Design review of a minibinder against PatD

Target, heterocyst frequency control protein PatD from Gloeothece (possibly one domain of it): MLPKSVRQAYHSLLKTLLILQQHLEAKEPDVTGLQAIFEEIEQIFAAKILPLTSLEAPLELPERWQSIQTEIHRDWRLLRTDFLFWRTSSQRATAKTRLTLLKSRLARLIDYCQILDGEDKNTGVD

Starting binder, 78 residues: SKKEILEKNLRRSQEDLKYLQDLYKYLEKLLEKTQKEKKTKKNKKKIKQIKEMMKYLEREMAETIKAIERLKEKIKNA

Backbone model:
């Protein structure tokens, strides 16, 4: 079971990621609005997520949690890269391909955050 | 097992490095093409933007290489 402070940090990240997903699913996504949401996620990472990796994680956390945390950090870094290349695309076809990649990676990041946020619901079901 | 989890993370980090390297190659080709075009104010600004994106990718690739090295050490010690 993850500590409450850890779950709360990932809950904050998850809420903002879901808002980002909603904006990306719009018919014509607004780049300026998306930039503001990405900046908010960056702040959540710096203030709430990155500090967790040095203080409460290393010795007593299950390998599954550590693996998921690694995936979240990796996917966030690549999501930032995907966004950069999407918002700088000059050709419609390239932009569409990059937006599809961005949406796919975001969905995976959300899935990982939901696992960490939902730890309390673990009641052994197949 | 711990070792299997680390090995999966290593493979994914190596795939990420390849992705970043491919983006970097794309930018190198775009930079070369733009540098051959007329030296307008617009093209000079575009060249500056491409170089800034290349510097960003260099930092991301360096961080990914560090992550790969750390994973290899953990696998050795597992």
């Amino acid at each position: 079971m993850l500590p409450k402070s850890v779950r709360q940090a990932y809950h904050s990240l998850l809420k903002t990621l879901l808002i980002l997903q909603q904006h990306l699913e719009a018919k014509e996504p607004d780049v300026t609005g998306l930039q503001a949401i990405f900046e908010e996620i960056e702040q959540i990472f710096a203030a709430k997520i990155l500090p967790l990796t040095s203080l409460e994680a290393p010795l007593e956390l299950p390998e599954r949690w550590q693996s998921i945390q690694t995936e979240i950090h990796r996917d966030w870094r690549l999501l930032r890269t995907d966004f950069l290349f999407w918002r700088t695309s000059s050709q419609r076809a390239t932009a569409k391909t990059r937006l599809t990649l961005l949406k796919s990676r975001l969905a995976r990041l959300i899935d990982y955050c939901q696992i960490l946020d939902g730890e309390d619901k673990n009641t052994g079901v197949d | 097992s711990k070792k299997e989890i680390l090995e999966k993370n290593l493979r994914r980090s190596q795939e990420d490095l390849k992705y970043l390297q491919d983006l970097y190659k794309y930018l190198e080709k775009l930079l070369e093409k733009t540098q051959k075009e007329k030296k307008t104010k617009k093209n000079k600004k575009k060249i500056k933007q491409i170089k800034e994106m290349m510097k960003y990718l260099e930092r991301e690739m360096a961080e990914t290489i560090k992550a790969i090295e750390r994973l290899k050490e953990k696998i050795k010690n597992a």

The site was a helical face of PatD. Its Glu63, Ser67 and Glu71 formed a polar end, Arg74, Arg77 and Arg80 a basic middle, and Leu78, Leu84, Phe85 and Leu101 a hydrophobic region interspersed with Thr81, Asp82 and Thr88. The binder lay against it with two helices. All structures and binding effects reported here were predicted, not measured. Each step mutated the incumbent, the best binder up to that point, and was judged against it.

Step 1. Ile5 went to Thr, Asp16 to Glu, Tyr19 to Leu and Leu57 to Phe. On the target, Ile5 had grazed Ser67, Asp16 had paired with Arg74, Tyr19 had hydrogen-bonded to Asp82 and touched Leu101, and Leu57 had met Phe85. The predicted effect was strongly negative. No reliable pose emerged. Leucine cannot replace the tyrosine's hydrogen bond, one possible cause among these mutations.

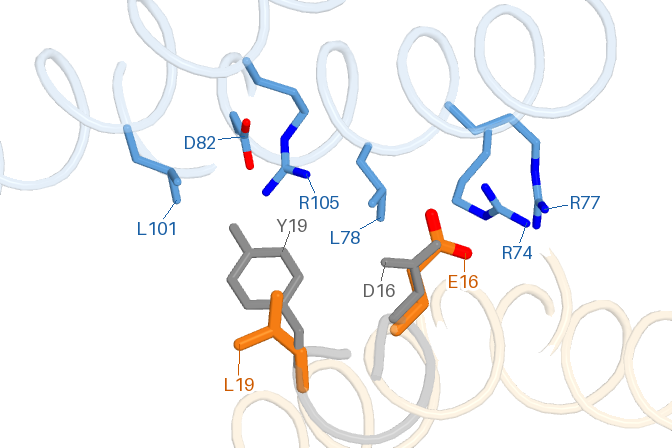
Asp16 to Glu and Tyr19 to Leu, laid onto the earlier pose near target Arg74, Asp82 and Leu101, with old side chains gray, new ones orange and target residues blue. In every panel, a dashed line is a polar contact in that particular model; the text counts only contacts that most of the models share.

Step 2. The mutations were Arg12 to Asn and Glu63 to Tyr. Arg12 had bonded to target Glu71 and Tyr112 but sat near the like charges of Arg74 and Arg108; binder Glu63 had rested on target Arg77. The variant was superior by the score and became the incumbent. Asn12 only brushed target Glu71 and Arg74, Tyr63 kept the Arg77 contact, and binder Glu60 gained a salt bridge to target Arg80. Relief of charge repulsion may have outweighed the lost bonds.

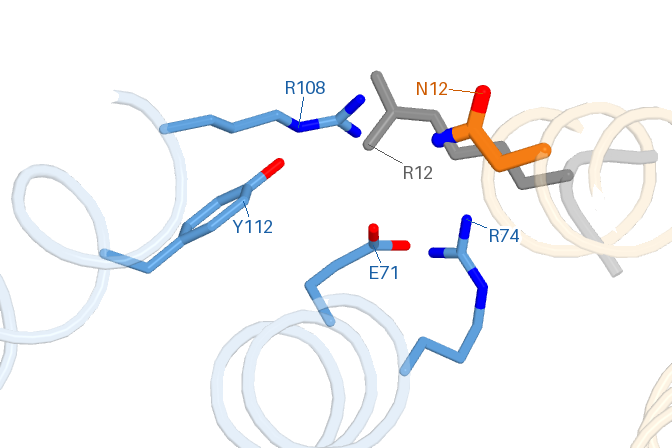
Arg12 to Asn, with target Glu71, Arg74, Arg108 and Tyr112.

Step 3. Asp16, partner of target Arg74 and Leu78, went to Glu, and Leu27, against target Phe85, to Tyr. This proved inferior by the score. Glu16 additionally reached target Arg77, and Tyr27 hydrogen-bonded to Thr88, but binder Met53 lost target Phe85 and Thr88, and binder Leu20 lost Leu78. The larger ring may have disturbed hydrophobic packing that new polar bonds could not repay.

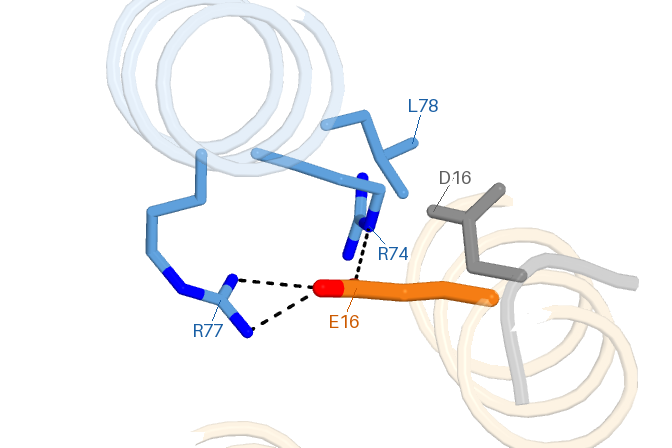
Asp16 to Glu, with target Arg74, Arg77 and Leu78.

Step 4. Tyr19 became Ile and Leu20 became Ala. Both had touched target Leu78, and Tyr19 also Leu101 and Asp82. By the score the pair was far inferior, and the binder could not be placed with confidence. Losing the hydroxyl while shrinking both side chains probably left this patch poorly covered.

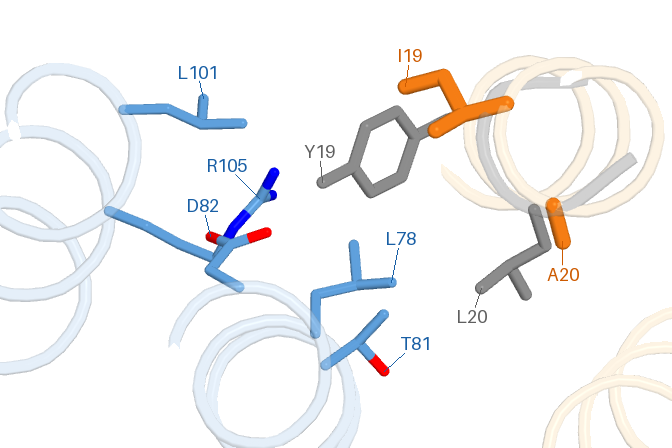
Tyr19 to Ile and Leu20 to Ala, laid onto the earlier pose near target Leu78, Asp82 and Leu101.

Step 5. Asn9 went to His, Asn12 to Leu, Tyr19 to Arg and Arg59 to His. Asn9 had hydrogen-bonded to target Ser67 and Tyr19 to Asp82, while Asn12 had skimmed target Glu71 and Arg74, and Arg59 had skimmed Arg77. A large negative effect was predicted, with no dependable pose. Arginine could in principle pair with target Asp82, but may suit the surrounding leucines and nearby Arg105 poorly.

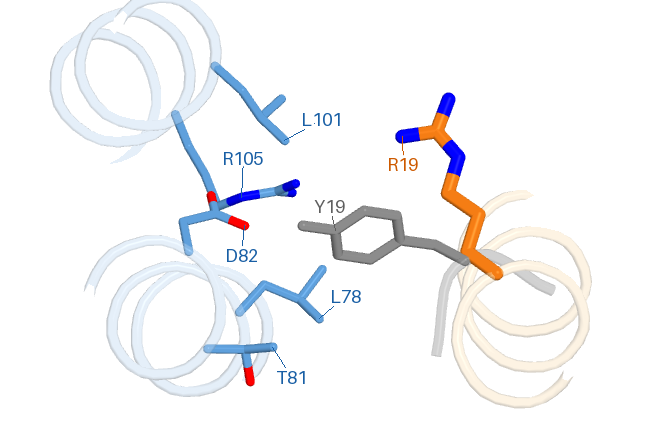
Tyr19 to Arg, laid onto the earlier pose near target Asp82, Leu101 and Arg105.

Step 6. Tyr56 went to Gln and Glu60 to Trp. The tyrosine had hydrogen-bonded to target Thr81, including its backbone, and lain against Leu84; the glutamate had bridged target Arg77 and Arg80. The result was greatly inferior by the score. Its pose was unresolved, perhaps because glutamine lacked the ring's packing surface and tryptophan was bulky for its place.

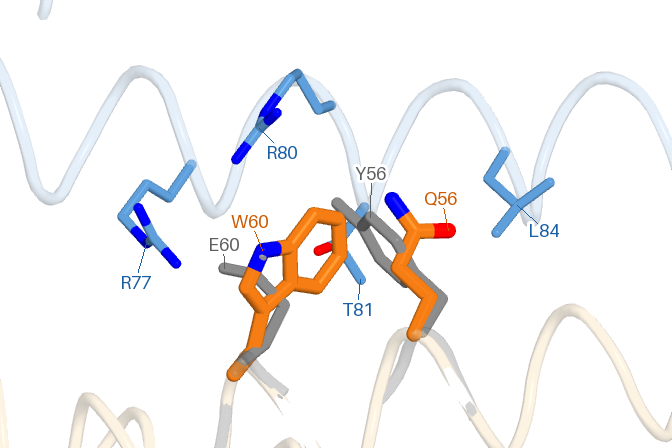
Tyr56 to Gln and Glu60 to Trp, laid onto the earlier pose near target Arg77, Arg80, Thr81 and Leu84.

Step 7. Leu23, on target Phe85, became Met, and Met53, spanning target Leu84, Phe85 and Thr88, became Trp. The predicted effect was sharply negative, leaving no trustworthy pose. Both replacements were hydrophobic, so shape was the likelier problem: a rigid indole may not fit where methionine did.

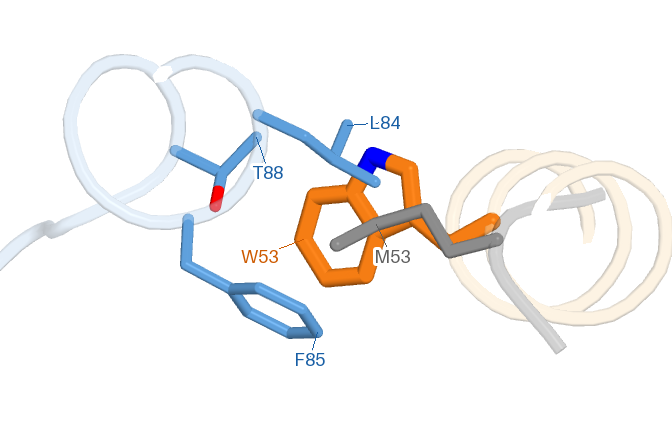
Met53 to Trp, with target Leu84, Phe85 and Thr88.

Step 8. Lys2 went to Tyr, Asp16 to His, Leu23 to Tyr and Tyr56 to Val. Their respective target partners had included Glu63, Arg74, Phe85 and Thr81. The score rated this variant far inferior, and its placement was uncertain. The acid facing target Arg74 and the hydroxyl serving Thr81 disappeared together, and either loss could have contributed.

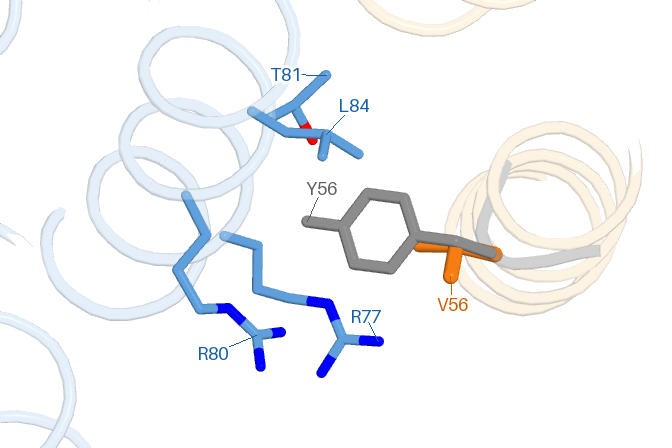
Tyr56 to Val, laid onto the earlier pose near target Thr81 and Leu84.

Step 9. The mutations were Tyr19 to Asn, Leu20 to Ala, Leu27 to Val and Glu60 to Leu. On the target, Tyr19 and Leu20 had covered Leu78, Leu27 had met Phe85, and Glu60 had paired with Arg77 and Arg80. Again the predicted effect was heavily negative, without a credible pose. The smaller side chains on the first helix probably gave up too much hydrophobic contact.

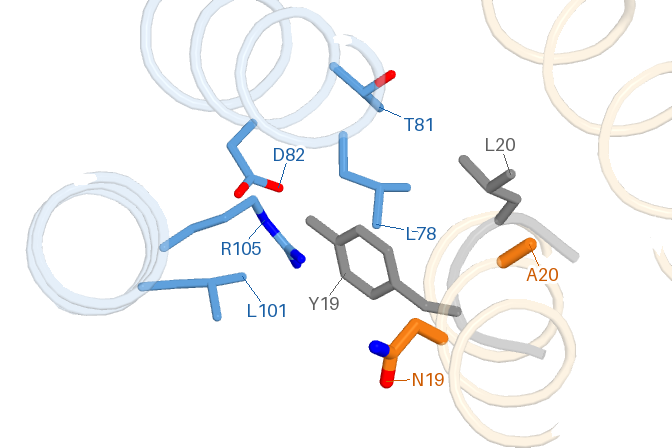
Tyr19 to Asn and Leu20 to Ala, with target Leu78, Asp82 and Leu101.

Step 10. Leu20, against target Leu78, went to Tyr, and Glu60, bridging target Arg77 and Arg80, to Asp. The variant was inferior by a wide margin. Tyr20 added contact with target Thr81, while Asp60 kept its salt bridge only to Arg80. Binder Tyr56 lost packing and a hydrogen bond at target Thr81, and binder Tyr19 left Leu101. Unsettling these tyrosines may have been the main cost.

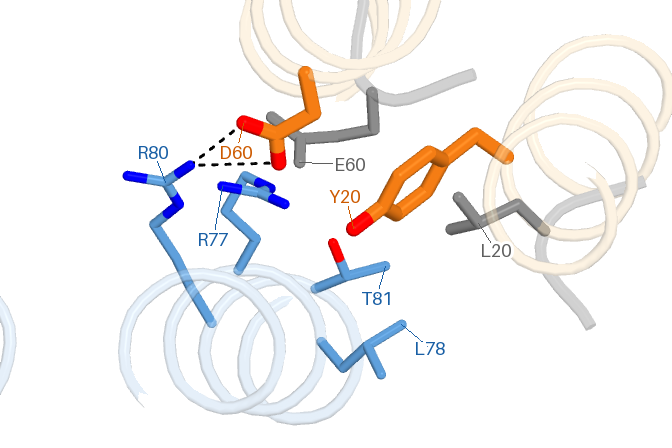
Leu20 to Tyr and Glu60 to Asp, with target Arg77, Leu78, Arg80 and Thr81.

Step 11. Asn12, lightly touching target Glu71 and Arg74, became Asp, and Glu60, paired with target Arg77 and Arg80, became Asn. The prediction was markedly negative. Asp12 sat near the like charge of target Glu71, and Asn60 traded its arginine contacts for a hydrogen bond to Thr81. Repulsion plausibly compounded that trade.

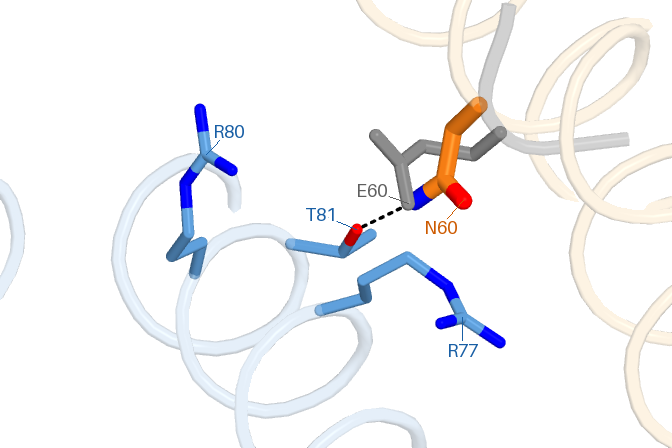
Glu60 to Asn, with target Arg77, Arg80 and Thr81.

Step 12. Ser13, which had scarcely reached target Arg74, went to Tyr, and Tyr63, on target Arg77, to Ile. The predicted effect was positive, making this the incumbent. Tyr13 lay against target Thr70 and Arg74, Ile63 still met Arg77, and binder Thr64 hydrogen-bonded to that arginine, although Leu20 loosened from target Leu78. The ring likely helped by covering surface that serine could not reach.

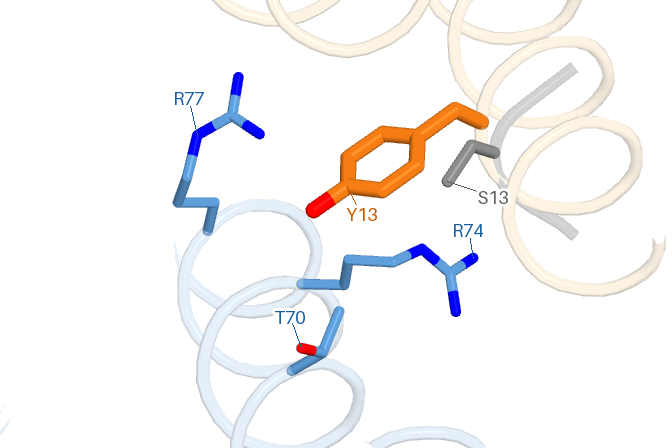
Ser13 to Tyr, with target Thr70, Arg74 and Arg77.

Step 13. Lys2 went to Arg, Ile5 to Asp, Ile63 to Tyr and Ala78 to Val. On the target, Lys2 had touched Glu63, Ile5 had grazed Glu63 and Ser67, and Ile63 had met Arg77; Ala78 had no steady partner. Superior by the score, the variant took over as incumbent. Arg2 formed a salt bridge with target Glu63, Asp5 settled against Ser67, and binder Asn9 engaged target Ser67, Thr70 and Glu71. Tyr63 kept target Arg77, Thr64 lost its bond there, and Val78 stayed clear. A better match to the polar end probably explained the gain.

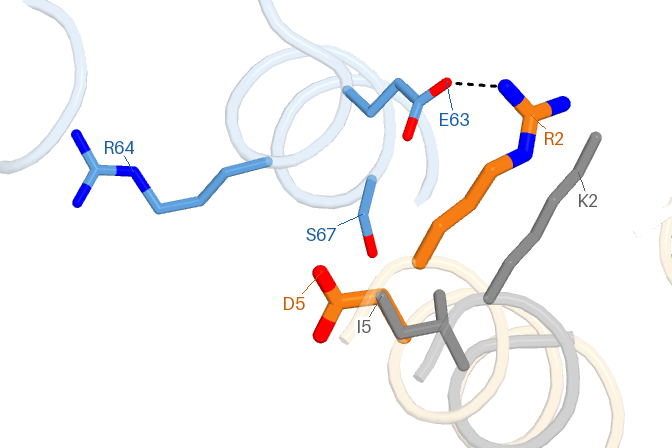
Lys2 to Arg and Ile5 to Asp, with target Glu63, Arg64 and Ser67.

Step 14. Gln49 went to Gly, Met53 to Val, Tyr56 to Arg and Tyr63 to His. Their target partners had included Thr88, Phe85, Thr81 and Arg77, respectively. The effect was predicted to be severely negative, and no convincing pose remained. Glycine can destabilize a helix, valine has less reach, and Arg56 would bring positive charge near the target's arginines; any could have mattered.

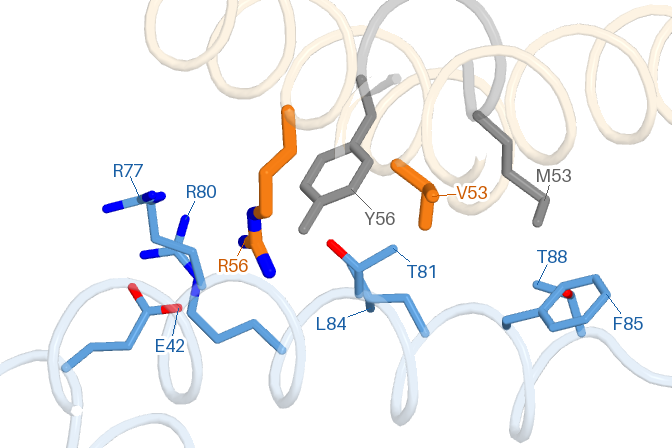
Met53 to Val and Tyr56 to Arg, with target Arg77, Arg80, Thr81, Leu84 and Phe85.

Step 15. Asp5 became Pro, Asp16 Glu, Leu20 Tyr and Glu60 Leu. On the target, Asp5 had touched Ser67, Asp16 and Glu60 had paired with Arg74 and Arg77 respectively, and Leu20 had brushed Leu78 and Thr81. The score was essentially unchanged, and the incumbent stayed. Glu16 bridged both arginines, Tyr20 pressed on target Leu78 and Thr81, and Leu60 lay along Arg77. Pro5 made no steady contact, Arg2 lost target Glu63, and Asn9 its bond to Ser67. Central gains may have offset losses at the polar end.

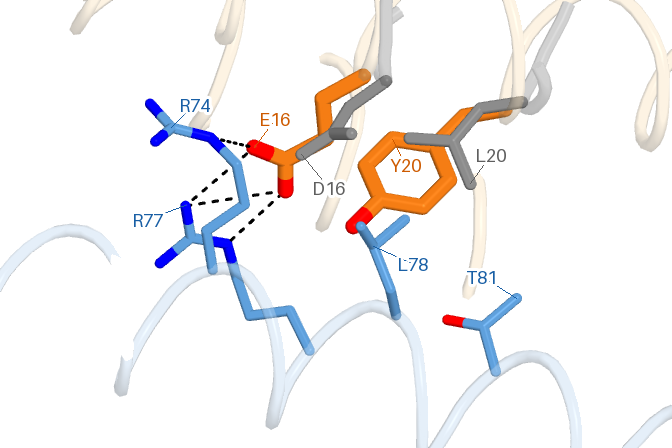
Asp16 to Glu and Leu20 to Tyr, with target Arg74, Arg77, Leu78 and Thr81.

Step 16. Asn9 went to His, Met53 to Ile, Leu57 to Met and Tyr63 to Thr. Asn9 had hydrogen-bonded to target Ser67 and Glu71, Met53 and Leu57 had shared Phe85, and Tyr63 had met Arg77. The variant came out far inferior by the score. His9 kept those bonds and Met57 added target Thr81, but Ile53 missed Thr88, Asp5 left Ser67, and Tyr56 lost its bond to the Thr81 backbone. These modest changes did not fully explain so large a drop.

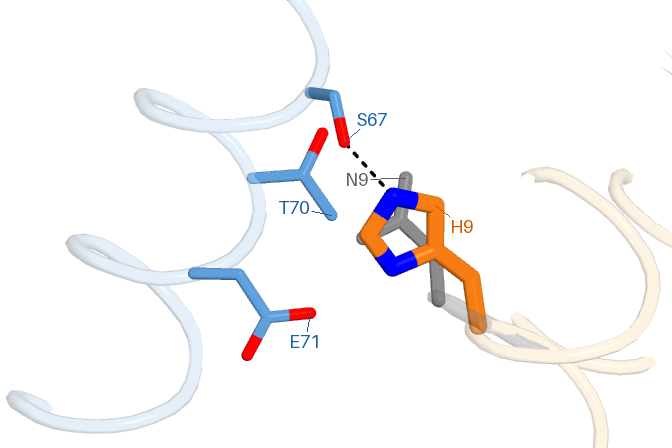
Asn9 to His, with target Ser67, Thr70 and Glu71.

Step 17. Leu20, in light contact with target Leu78 and Thr81, went to Pro, and Tyr56, bonded to Thr81, to Asp. A strongly negative effect was predicted. The binder shifted, Asp56 only skimmed target Arg80 and Leu84, and binder Arg2 and Asp5 lost their partners. Proline probably distorted the first helix while the second lost its aromatic anchor.

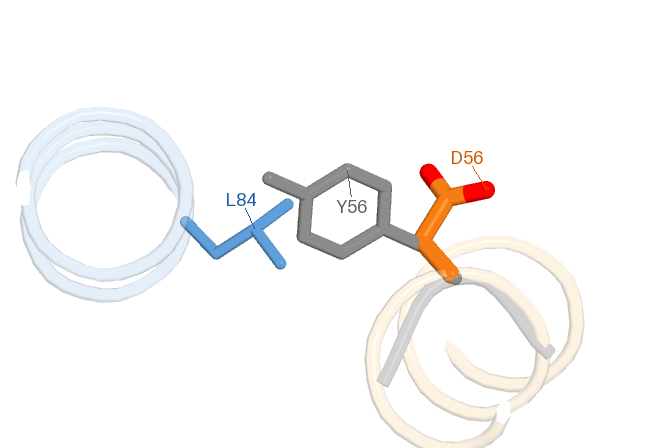
Tyr56 to Asp near target Leu84, with the old binder laid onto the new pose.

The best design came from step 13. It carried Lys2 to Arg, Ile5 to Asp, Arg12 to Asn, Ser13 to Tyr, Glu63 to Tyr and Ala78 to Val, and was far superior to the start by the score, with a confidently predicted interface.

Final binder: SRKEDLEKNLRNYQEDLKYLQDLYKYLEKLLEKTQKEKKTKKNKKKIKQIKEMMKYLEREMAYTIKAIERLKEKIKNV

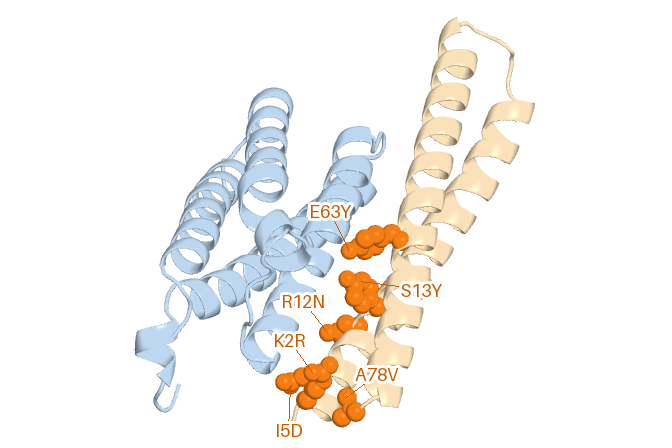
The final complex, with the target pale blue, the binder pale orange and side chains that differ from the start as orange spheres.

No mutation was tested alone, so preferences at individual positions remained inferences. The predictions favored keeping binder Tyr19 against target Leu78, Asp82 and Leu101, and binder Tyr56 against target Thr81 and Leu84, each combining ring packing with hydrogen bonding. Every variant replacing either was far inferior. Around target Phe85 they favored the original binder Leu23, Tyr26, Leu27, Met53 and Leu57, where hydrophobic side chains of other shapes appeared only in inferior variants.

In the basic middle, they favored an acid at binder position 16 for target Arg74, Tyr13 over target Thr70 and Arg74, and tyrosine or isoleucine at binder position 63 against target Arg77. Binder Glu60 suited that arginine too, although leucine was tolerated alongside Glu16 and Tyr20. At the polar end, they favored binder Arg2 for target Glu63, with Asp5 and Asn9 near target Ser67. The predictions weighed against either charge at binder position 12, which lay between acidic and basic target residues, against alanine or proline at position 20, and against polar bonds gained at the expense of packing around target Phe85.